The target was a sulfurtransferase from Oceanospirillaceae, with the sequence: MTSIKTIQCEDVPALLAQHDTLILDCRDLGDYRNGHMDGAMHSHDDLVEGLIRRGDKSRTMLIYCYSDHRSEHLTEFFTGFGFGSVYNLAGGYNRWQQQGQESGHG

The starting binder was a nanobody (VHH) of 119 residues, with the sequence: EVQLVESGGGLVQAGGSLRLSCAASGFTVSSNVMGWYRQAPGKQRVVVASIFSTGTTIIANSVKGRFTISRDNAKNTVYLQMNSLKPEDTAVYYCARGGFTGSGDDWSWGQGTQVTVSS

In silico complex, binder last:
């Protein structure tokens, strides 16, 4: 059974403490350029193709969009081509921004 | 307005071949990442092959060497050539358009075509 793994914003710091986490932002390029999770790459077609053809499929991936829907599809896509640890961010970047604002001093 | 219509499925003996077709309307297949997915009874749908707008193809390891994806841009149609079929290839096969960036592109799916491989 192909497993789609969803992670809550509260658990992201623990995930990122693990080695070699790839973070993919599947929002529009303009929004990505205006602000994104630290270290996130924009999931344009050339990057996705390259990761599947040449990437280390043992690496953990964290994928987010504006909310859940599109990042769930991309999670399924990478999983189907052999990535073993692909996580979808629950609530996407919208919720991530809210969590960052709410945790202002720490 | 977006439609994906799969055809070419059927019953085939193990070792046989089938060619699936996906006729698309409402968008241009050559400007999109297109894929073939399959769903066996009681299992999640999984990708088996994808073709990128560049023409690059990627085949899932479980069917590598047996399945080939291609497209005919003039007919706006994507194909899945399935050779050396095995009973475990039995599934409903879906054609899909998928975008990897998020400005409201919806993934679009066909209704599927049944492939049944008997031993």
């Amino acid at each position: 059974m192909t497993s789609i793994k969803t992670i809550q914003c509260e658990d992201v710091p623990a995930l990122l403490a693990q080695h070699d986490t790839l973070i993919l932002d599947c929002r529009d390029l303009g929004d990505y350029r205006n602000g994104h999770m630290d270290g996130a790459m924009h999931s344009h077609d050339d990057l996705v193709e390259g990761l599947i053809r040449r990437g280390d499929k043992s690496r953990t991936m964290l994928i987010y969009c504006y909310s859940d829907h599109r990042s769930e599809h991309l999670t399924e896509f990478f999983t189907g081509f052999g990535f073993g640890s692909v996580y979808n961010l629950a609530g996407g970047y919208n919720r991530w921004q809210q969590q960052g604002q709410e945790s202002g001093h720490g | 307005e977006v439609q994906l219509v799969e055809s070419g499925g059927g019953l085939v003996q193990a070792g046989g071949s089938l060619r699936l077709s996906c006729a698309a309307s409402g968008f241009t297949v050559s400007s999109n990442v297109m894929g073939w997915y399959r769903q066996a009874p009681g299992k999640q749908r999984v990708v088996v092959a994808s073709i990128f707008s560049t023409g690059t193809t990627i085949i899932a390891n479980s069917v590598k060497g047996r399945f080939t994806i291609s497209r005919d841009n003039a007919k706006n149609t994507v194909y899945l050539q399935m050779n050396s079929l095995k009973p475990e290839d039995t599934a409903v096969y879906y054609c899909a358009r998928g975008g990897f960036t998020g400005s409201g592109d919806d993934w679009s799916w066909g209704q599927g075509t049944q492939v049944t491989v008997s031993s």

The site on the target was largely helical. Val48, Ile52, Leu74, Phe77 and Phe81 formed a hydrophobic surface, bordered by Asp45, Glu49, Arg53, Arg70, His73 and Glu76, while loops carrying Cys26, Asp28, His42, Ser43 and Tyr66 offered a more polar region. Residues were numbered sequentially along each chain, not by an antibody scheme. All structures and effects on binding were computed rather than measured, and may be mistaken.

The first design, F100Y/G104D in CDR3, was predicted to be unfavorable for binding relative to the starting sequence. Tyr100 kept the backbone hydrogen bond to target Ser43 and still lay against Val48, Leu74 and Phe77, but lost the contact with Asp45. Asp104 formed a salt bridge with target Arg70, which the glycine had only grazed, and the backbone of binder Ser103 bonded to the same arginine. A hydroxyl in hydrophobic surroundings may have outweighed these gains, although this design could not separate the two changes. Neither was kept.

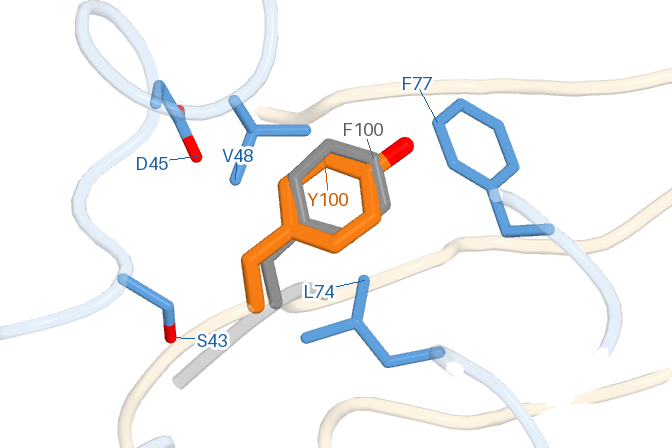
The F100Y change is shown with target Ser43, Asp45, Val48, Leu74 and Phe77, with the old side chain in gray, the new one in orange and target residues in blue. In every panel, a dashed line is a polar contact in that particular model; the discussion ignores those that don't recur across predictions.

Under S50M, in CDR2, predicted affinity for the target went down. Methionine met target Phe77 and Phe81 just as serine had, while nearby binder Phe52 lost its contacts with target Val48 and Phe77. The longer side chain probably crowded its neighbor without reaching any new partner, and serine was retained.

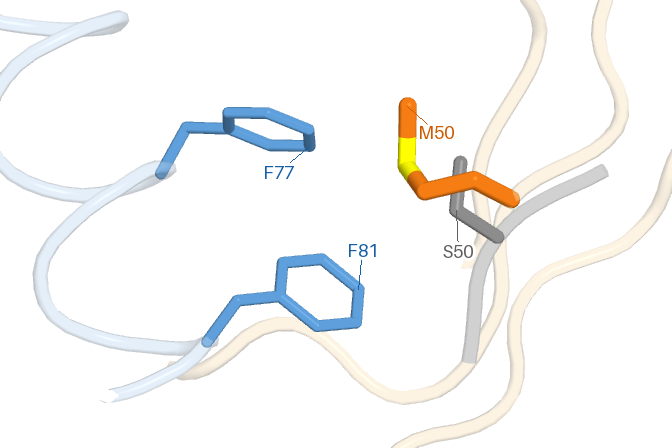
The S50M change is shown with target Phe77 and Phe81.

The G104Q variant's modelled engagement with the target remained about steady. Like glycine, glutamine made only glancing contact with target Arg70, so its amide apparently found nothing useful to do. The parent sequence was left as it was.

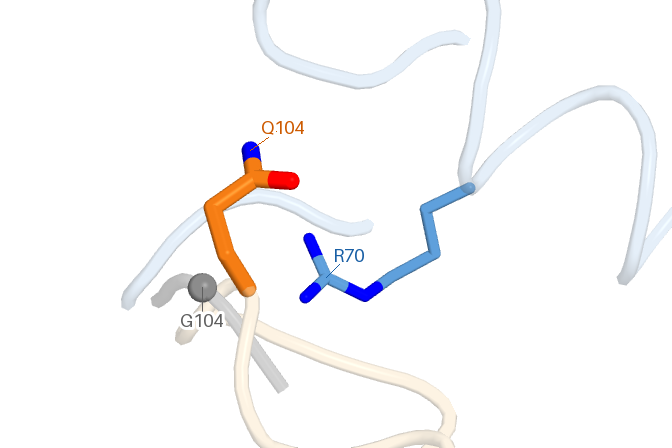
The G104Q change is shown beside target Arg70.

I58L, in CDR2, was predicted to be favorable for binding. Both isomers rested against target Ile52, Arg53 and Phe81. Elsewhere, binder Gln44 gained contact with target Ser3, and binder Phe52 exchanged target Val48 for Asp45. Leucine branches one carbon farther from the backbone than isoleucine and may have fitted this largely hydrophobic patch better, though its unchanged partners left the reason uncertain. This design became the parent sequence.

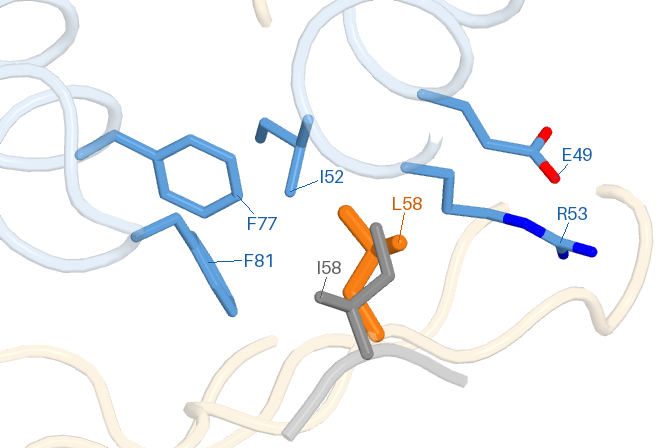
The I58L change is shown among target Glu49, Ile52, Arg53, Phe77 and Phe81.

Under G99L, in CDR3, computed affinity held roughly steady. Glycine had made no consistent contact, whereas leucine reached target Val48 and Phe77, and binder Tyr37 gained a hydrogen bond to target His73. However, the adjacent binder Phe100 lost both its backbone bond to target Ser43 and its contact with Phe77. Leucine seemed to compete for surface that its neighbor already covered, and it was not carried forward.

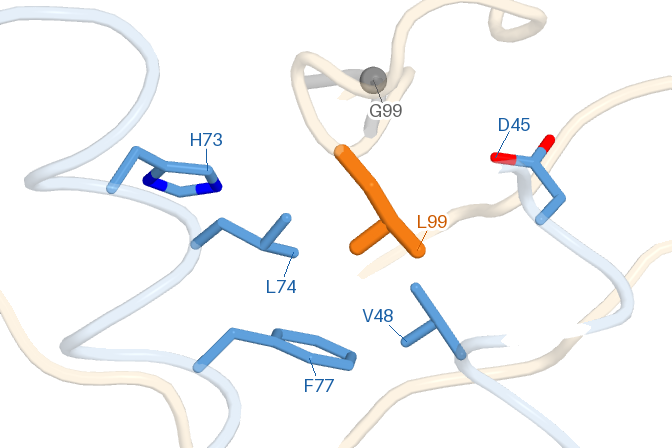
The G99L change is shown with target Asp45, Val48, His73, Leu74 and Phe77.

The T101S variant was predicted to engage the target more strongly. Threonine at this CDR3 position had only skimmed the target loops, but serine settled against target Cys26 and His42 and hydrogen-bonded to the backbone of Ser43. Binder Gly102 also gained a backbone-to-backbone bond with target Asp28, as binder Ser103 lost its own bond to that residue. Removing the methyl group while keeping the hydroxyl plausibly let the loop sit closer. T101S joined I58L in the parent sequence.

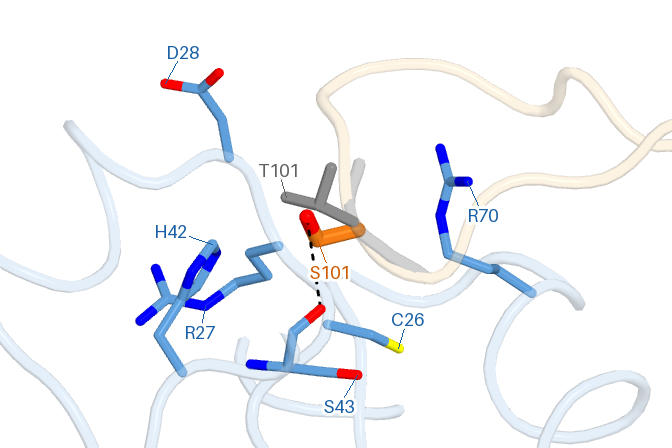
The T101S change is shown with target Cys26, Arg27, Asp28, His42, Ser43 and Arg70.

F100V was computed to be strongly unfavorable for binding. Valine preserved the backbone bond to target Ser43 and the contacts with Asp45, Val48, Leu74 and Phe77. Yet binder Ser101 came away from target Cys26 and His42, and binder Tyr37 from target Glu76, despite some gains in CDR2. A small, branched residue probably could not fill the space of a phenyl ring without the surrounding interface shifting. Phe100 was retained.

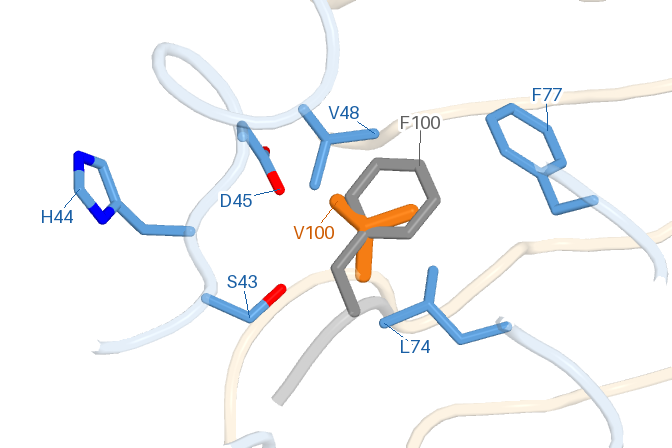
The F100V change is shown with target Ser43, His44, Asp45, Val48, Leu74 and Phe77.

Under G102Q/S103L, predicted affinity fell sharply. The backbone of binder Gly102 had bonded to those of target Cys26 and Asp28, and glutamine merely brushed them. Leu103 gained contact with target Tyr66, but binder Ser101 lost target Cys26 and His42. The close approach of the backbones may have required glycine's small size and flexibility, although neither change was examined alone. Both were discarded.

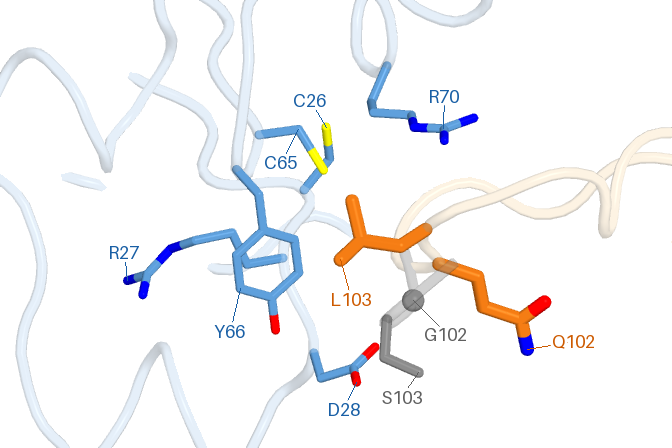
The G102Q/S103L changes are shown with target Cys26, Arg27, Asp28, Cys65, Tyr66 and Arg70.

The I59W/W107L variant's modelled engagement faded markedly. Position 59, in CDR2, stayed at the fringe of target Phe81. In CDR3, Trp107 had lain against target His73 and Leu74, whereas leucine met His69, Arg70 and His73. The salt bridge from binder Arg45 to target Glu76 disappeared, as did the hydrogen bonds from binder Ser101 and Gly102 to target Ser43 and Asp28, respectively. Loss of the broad indole ring was a plausible but unisolated cause, and the parent sequence stood.

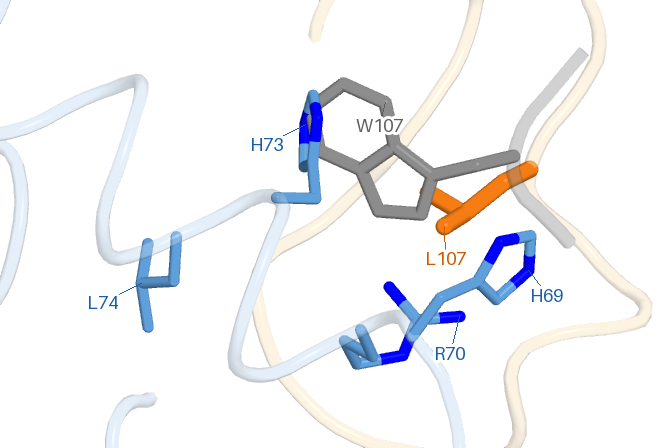
The W107L change is shown with target His69, Arg70, His73 and Leu74.

F100Y, now made alone, was predicted to be highly unfavorable for binding. Tyrosine kept target Ser43, Leu74 and Phe77 but gave up Asp45 and Val48. As with valine, binder Ser101 and Tyr37 lost contacts while CDR2 gained some. Since a smaller residue and a larger, more polar one caused similar disturbances, the site appeared closely matched to phenylalanine, which was kept.

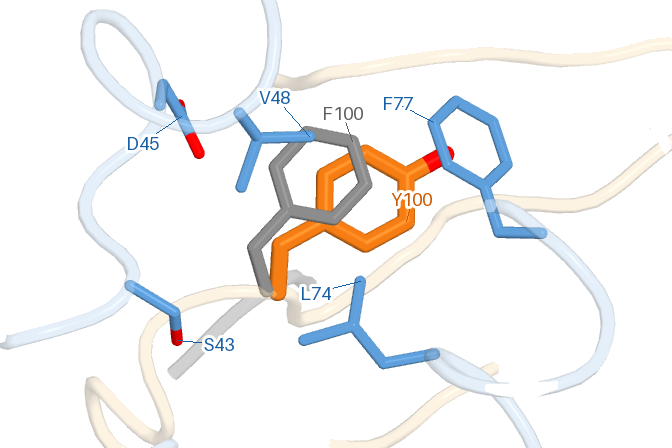
The single F100Y change is shown with target Ser43, Asp45, Val48, Leu74 and Phe77.

Under I59Y/S103P, expected affinity was essentially unchanged. Tyr59 remained marginal to target Phe81, while Pro103 rested on target Asp28, which serine had scarcely reached. Binder Gln44 gained a hydrogen bond to the backbone of target Ser3, and binder Ser101 lost its bond to target Ser43. These effects may have cancelled, and the pair was not adopted.

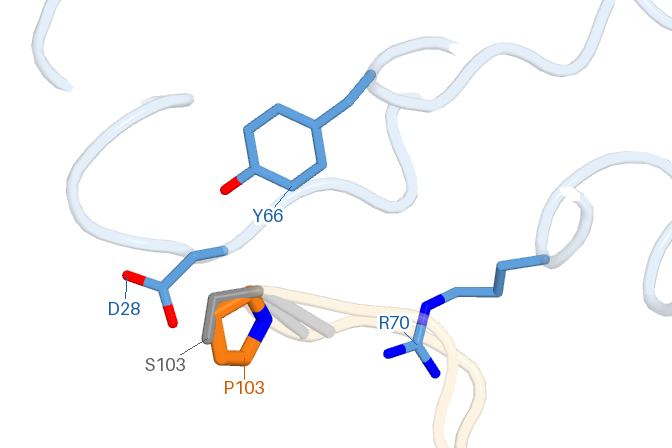
The S103P change is shown with target Asp28, Tyr66 and Arg70.

The S53G variant's engagement was predicted to stay level. This CDR2 serine had only grazed target Asp45, and glycine made no lasting contact, while binder Gln44 picked up target Thr2. The serine side chain seemed to contribute little, but its removal offered no advantage and was not carried forward.

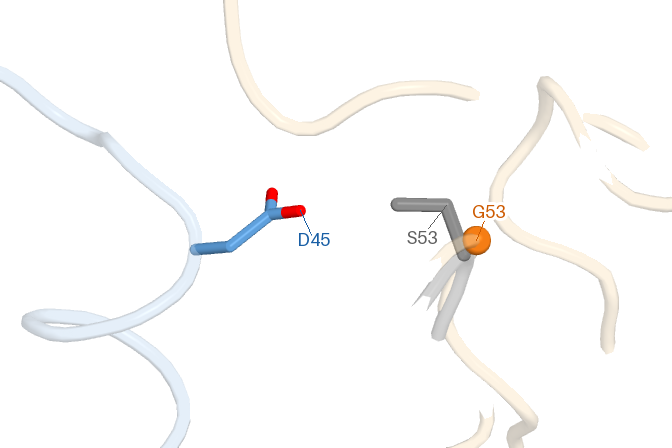
The S53G change is shown beside target Asp45.

S53H/S101N was strongly unfavorable for predicted binding. His53 stayed peripheral, brushing target Asp46 instead of Asp45. Asn101 lost the serine's close fit against target Cys26 and His42 and its bond to Ser43, and the backbone bonds from binder Gly102 to target Asp28 and from binder Thr57 to target Arg53 also broke. Together with the threonine result, this suggested little room at position 101, although a cost from His53 could not be excluded. The design was set aside.

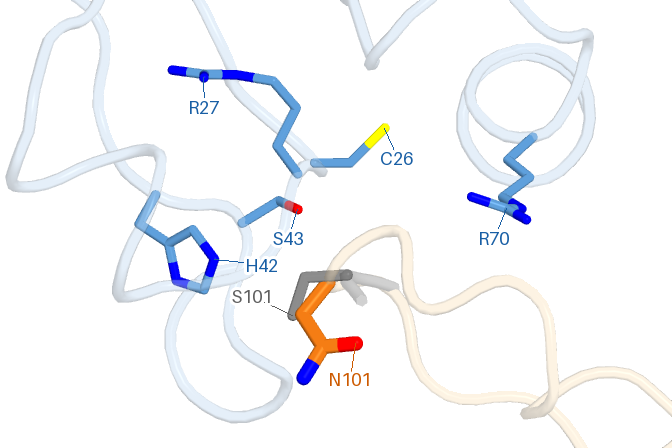
The S101N change is shown with target Cys26, Arg27, His42, Ser43 and Arg70.

Under S50Y, computed affinity dropped steeply. Tyrosine contacted target Phe77, as serine did in this parent sequence, but binder Tyr37 left target Glu76, binder Ser101 lost its bond to target Ser43, and binder Asp106 lost its salt bridge with target Arg70. As with methionine, added bulk at position 50 appeared to displace other parts of the interface, so serine remained.

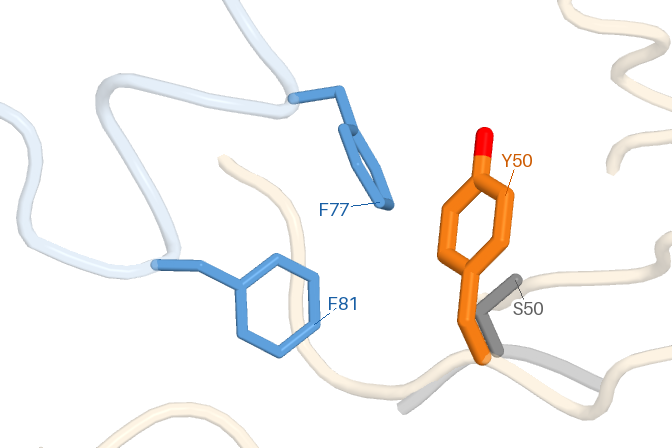
The S50Y change is shown with target Phe77 and Phe81.

The F52H/S103P variant's modelled engagement with the target intensified. Binder Phe52 had lain against the acidic target residues Asp45 and Glu49, whereas histidine both touched Asp45 and hydrogen-bonded to it. Pro103 again rested on target Asp28. In the binder framework, Arg45 gained packing with target Glu76, and Val46 with target Thr79 and Gly80, although some contacts lapsed, including that of binder Phe100 with target Leu74. A ring able to donate a hydrogen bond suits a carboxylate, and the neutral result of I59Y/S103P pointed toward a role for histidine, but F52H was never assessed alone. Both changes entered the parent sequence.

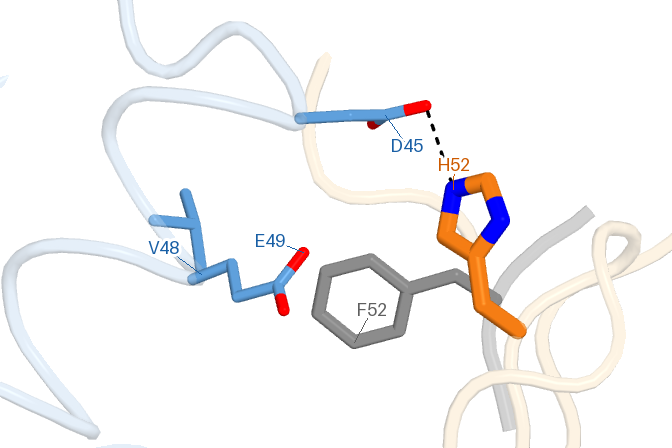
The F52H change is shown with target Asp45, Val48 and Glu49.

W107D was predicted to be severely unfavorable for binding. Tryptophan had lain against target Arg70 and His73, both good partners for an aromatic ring. The variant could not be placed reliably on the target, so no new contacts could be read. A short carboxylate presumably could not replace the indole surface, even with an arginine nearby, and the change was rejected.

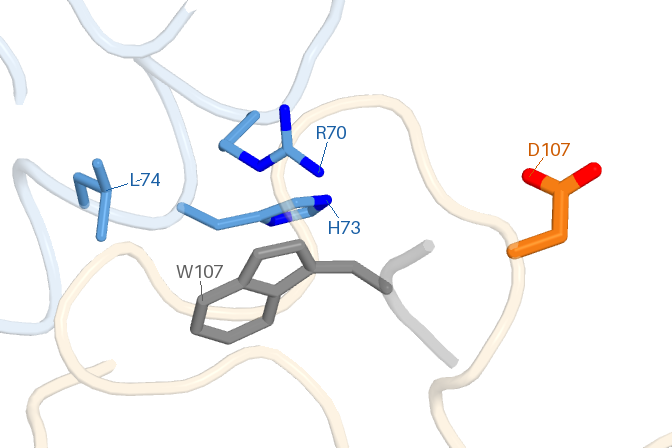
The W107D variant is laid onto the pose of the parent sequence, with target Arg70, His73 and Leu74.

Under G102F/W107V, predicted affinity went far down. In the parent sequence, the Gly102 backbone had bonded to target Cys26, Asp28 and Arg70, and Trp107 had covered target Arg70 and His73. No dependable arrangement of the variant complex emerged. The loss could not be divided between the changes, but it agreed with every earlier design that replaced either residue, and neither change was kept.

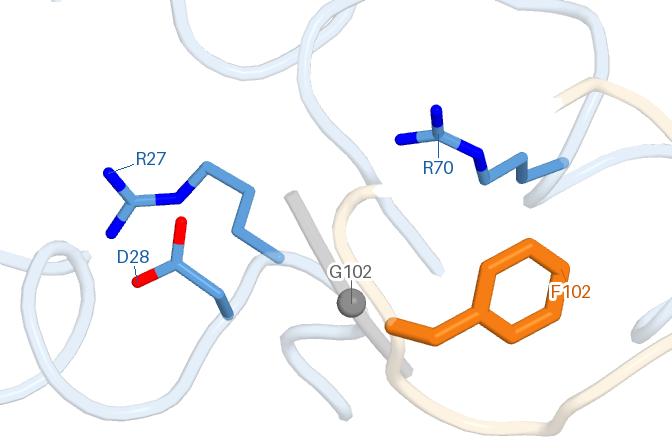
The G102F change is shown with target Arg27, Asp28 and Arg70.

The best design overall carried F52H/I58L/T101S/S103P and was predicted to bind far better than the starting nanobody, with a confidently modelled interface. Its sequence was: EVQLVESGGGLVQAGGSLRLSCAASGFTVSSNVMGWYRQAPGKQRVVVASIHSTGTTLIANSVKGRFTISRDNAKNTVYLQMNSLKPEDTAVYYCARGGFSGPGDDWSWGQGTQVTVSS

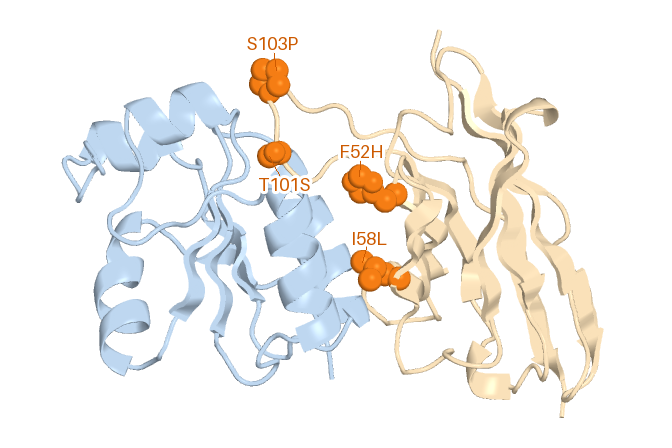
The whole final complex is shown with the target in pale blue, the binder in pale orange and the side chains that differ from the start as orange spheres.

Taken together, the predictions favored a binder whose CDR3 combined aromatic anchors with a compact segment running close to the target loops. Binder Phe100 covered target Asp45, Val48 and Phe77, and binder Trp107 lay against target Arg70 and His73. Between them, the small Ser101 fitted against target Cys26 and His42, Gly102 bonded to the target backbone, Pro103 was accommodated on target Asp28, and Asp106 paired with target Arg70. In CDR2, the predictions favored leucine at position 58 against target Ile52, Arg53 and Phe81, a small residue at position 50 and, at least alongside Pro103, a hydrogen-bonding histidine at position 52 facing target Asp45. Binder framework residues Tyr37 and Arg45 to Val47 extended the interface along the target helix from Glu76 to Phe81, though they were never varied.

The predictions argued against bulk at binder position 50, residues larger than serine at 101, and designs that replaced Phe100, Gly102 or Trp107, while the single changes at positions 53, 99 and 104 brought no benefit. Modelled binding to this target improved through modest adjustments of shape and polarity, and never through a much larger side chain.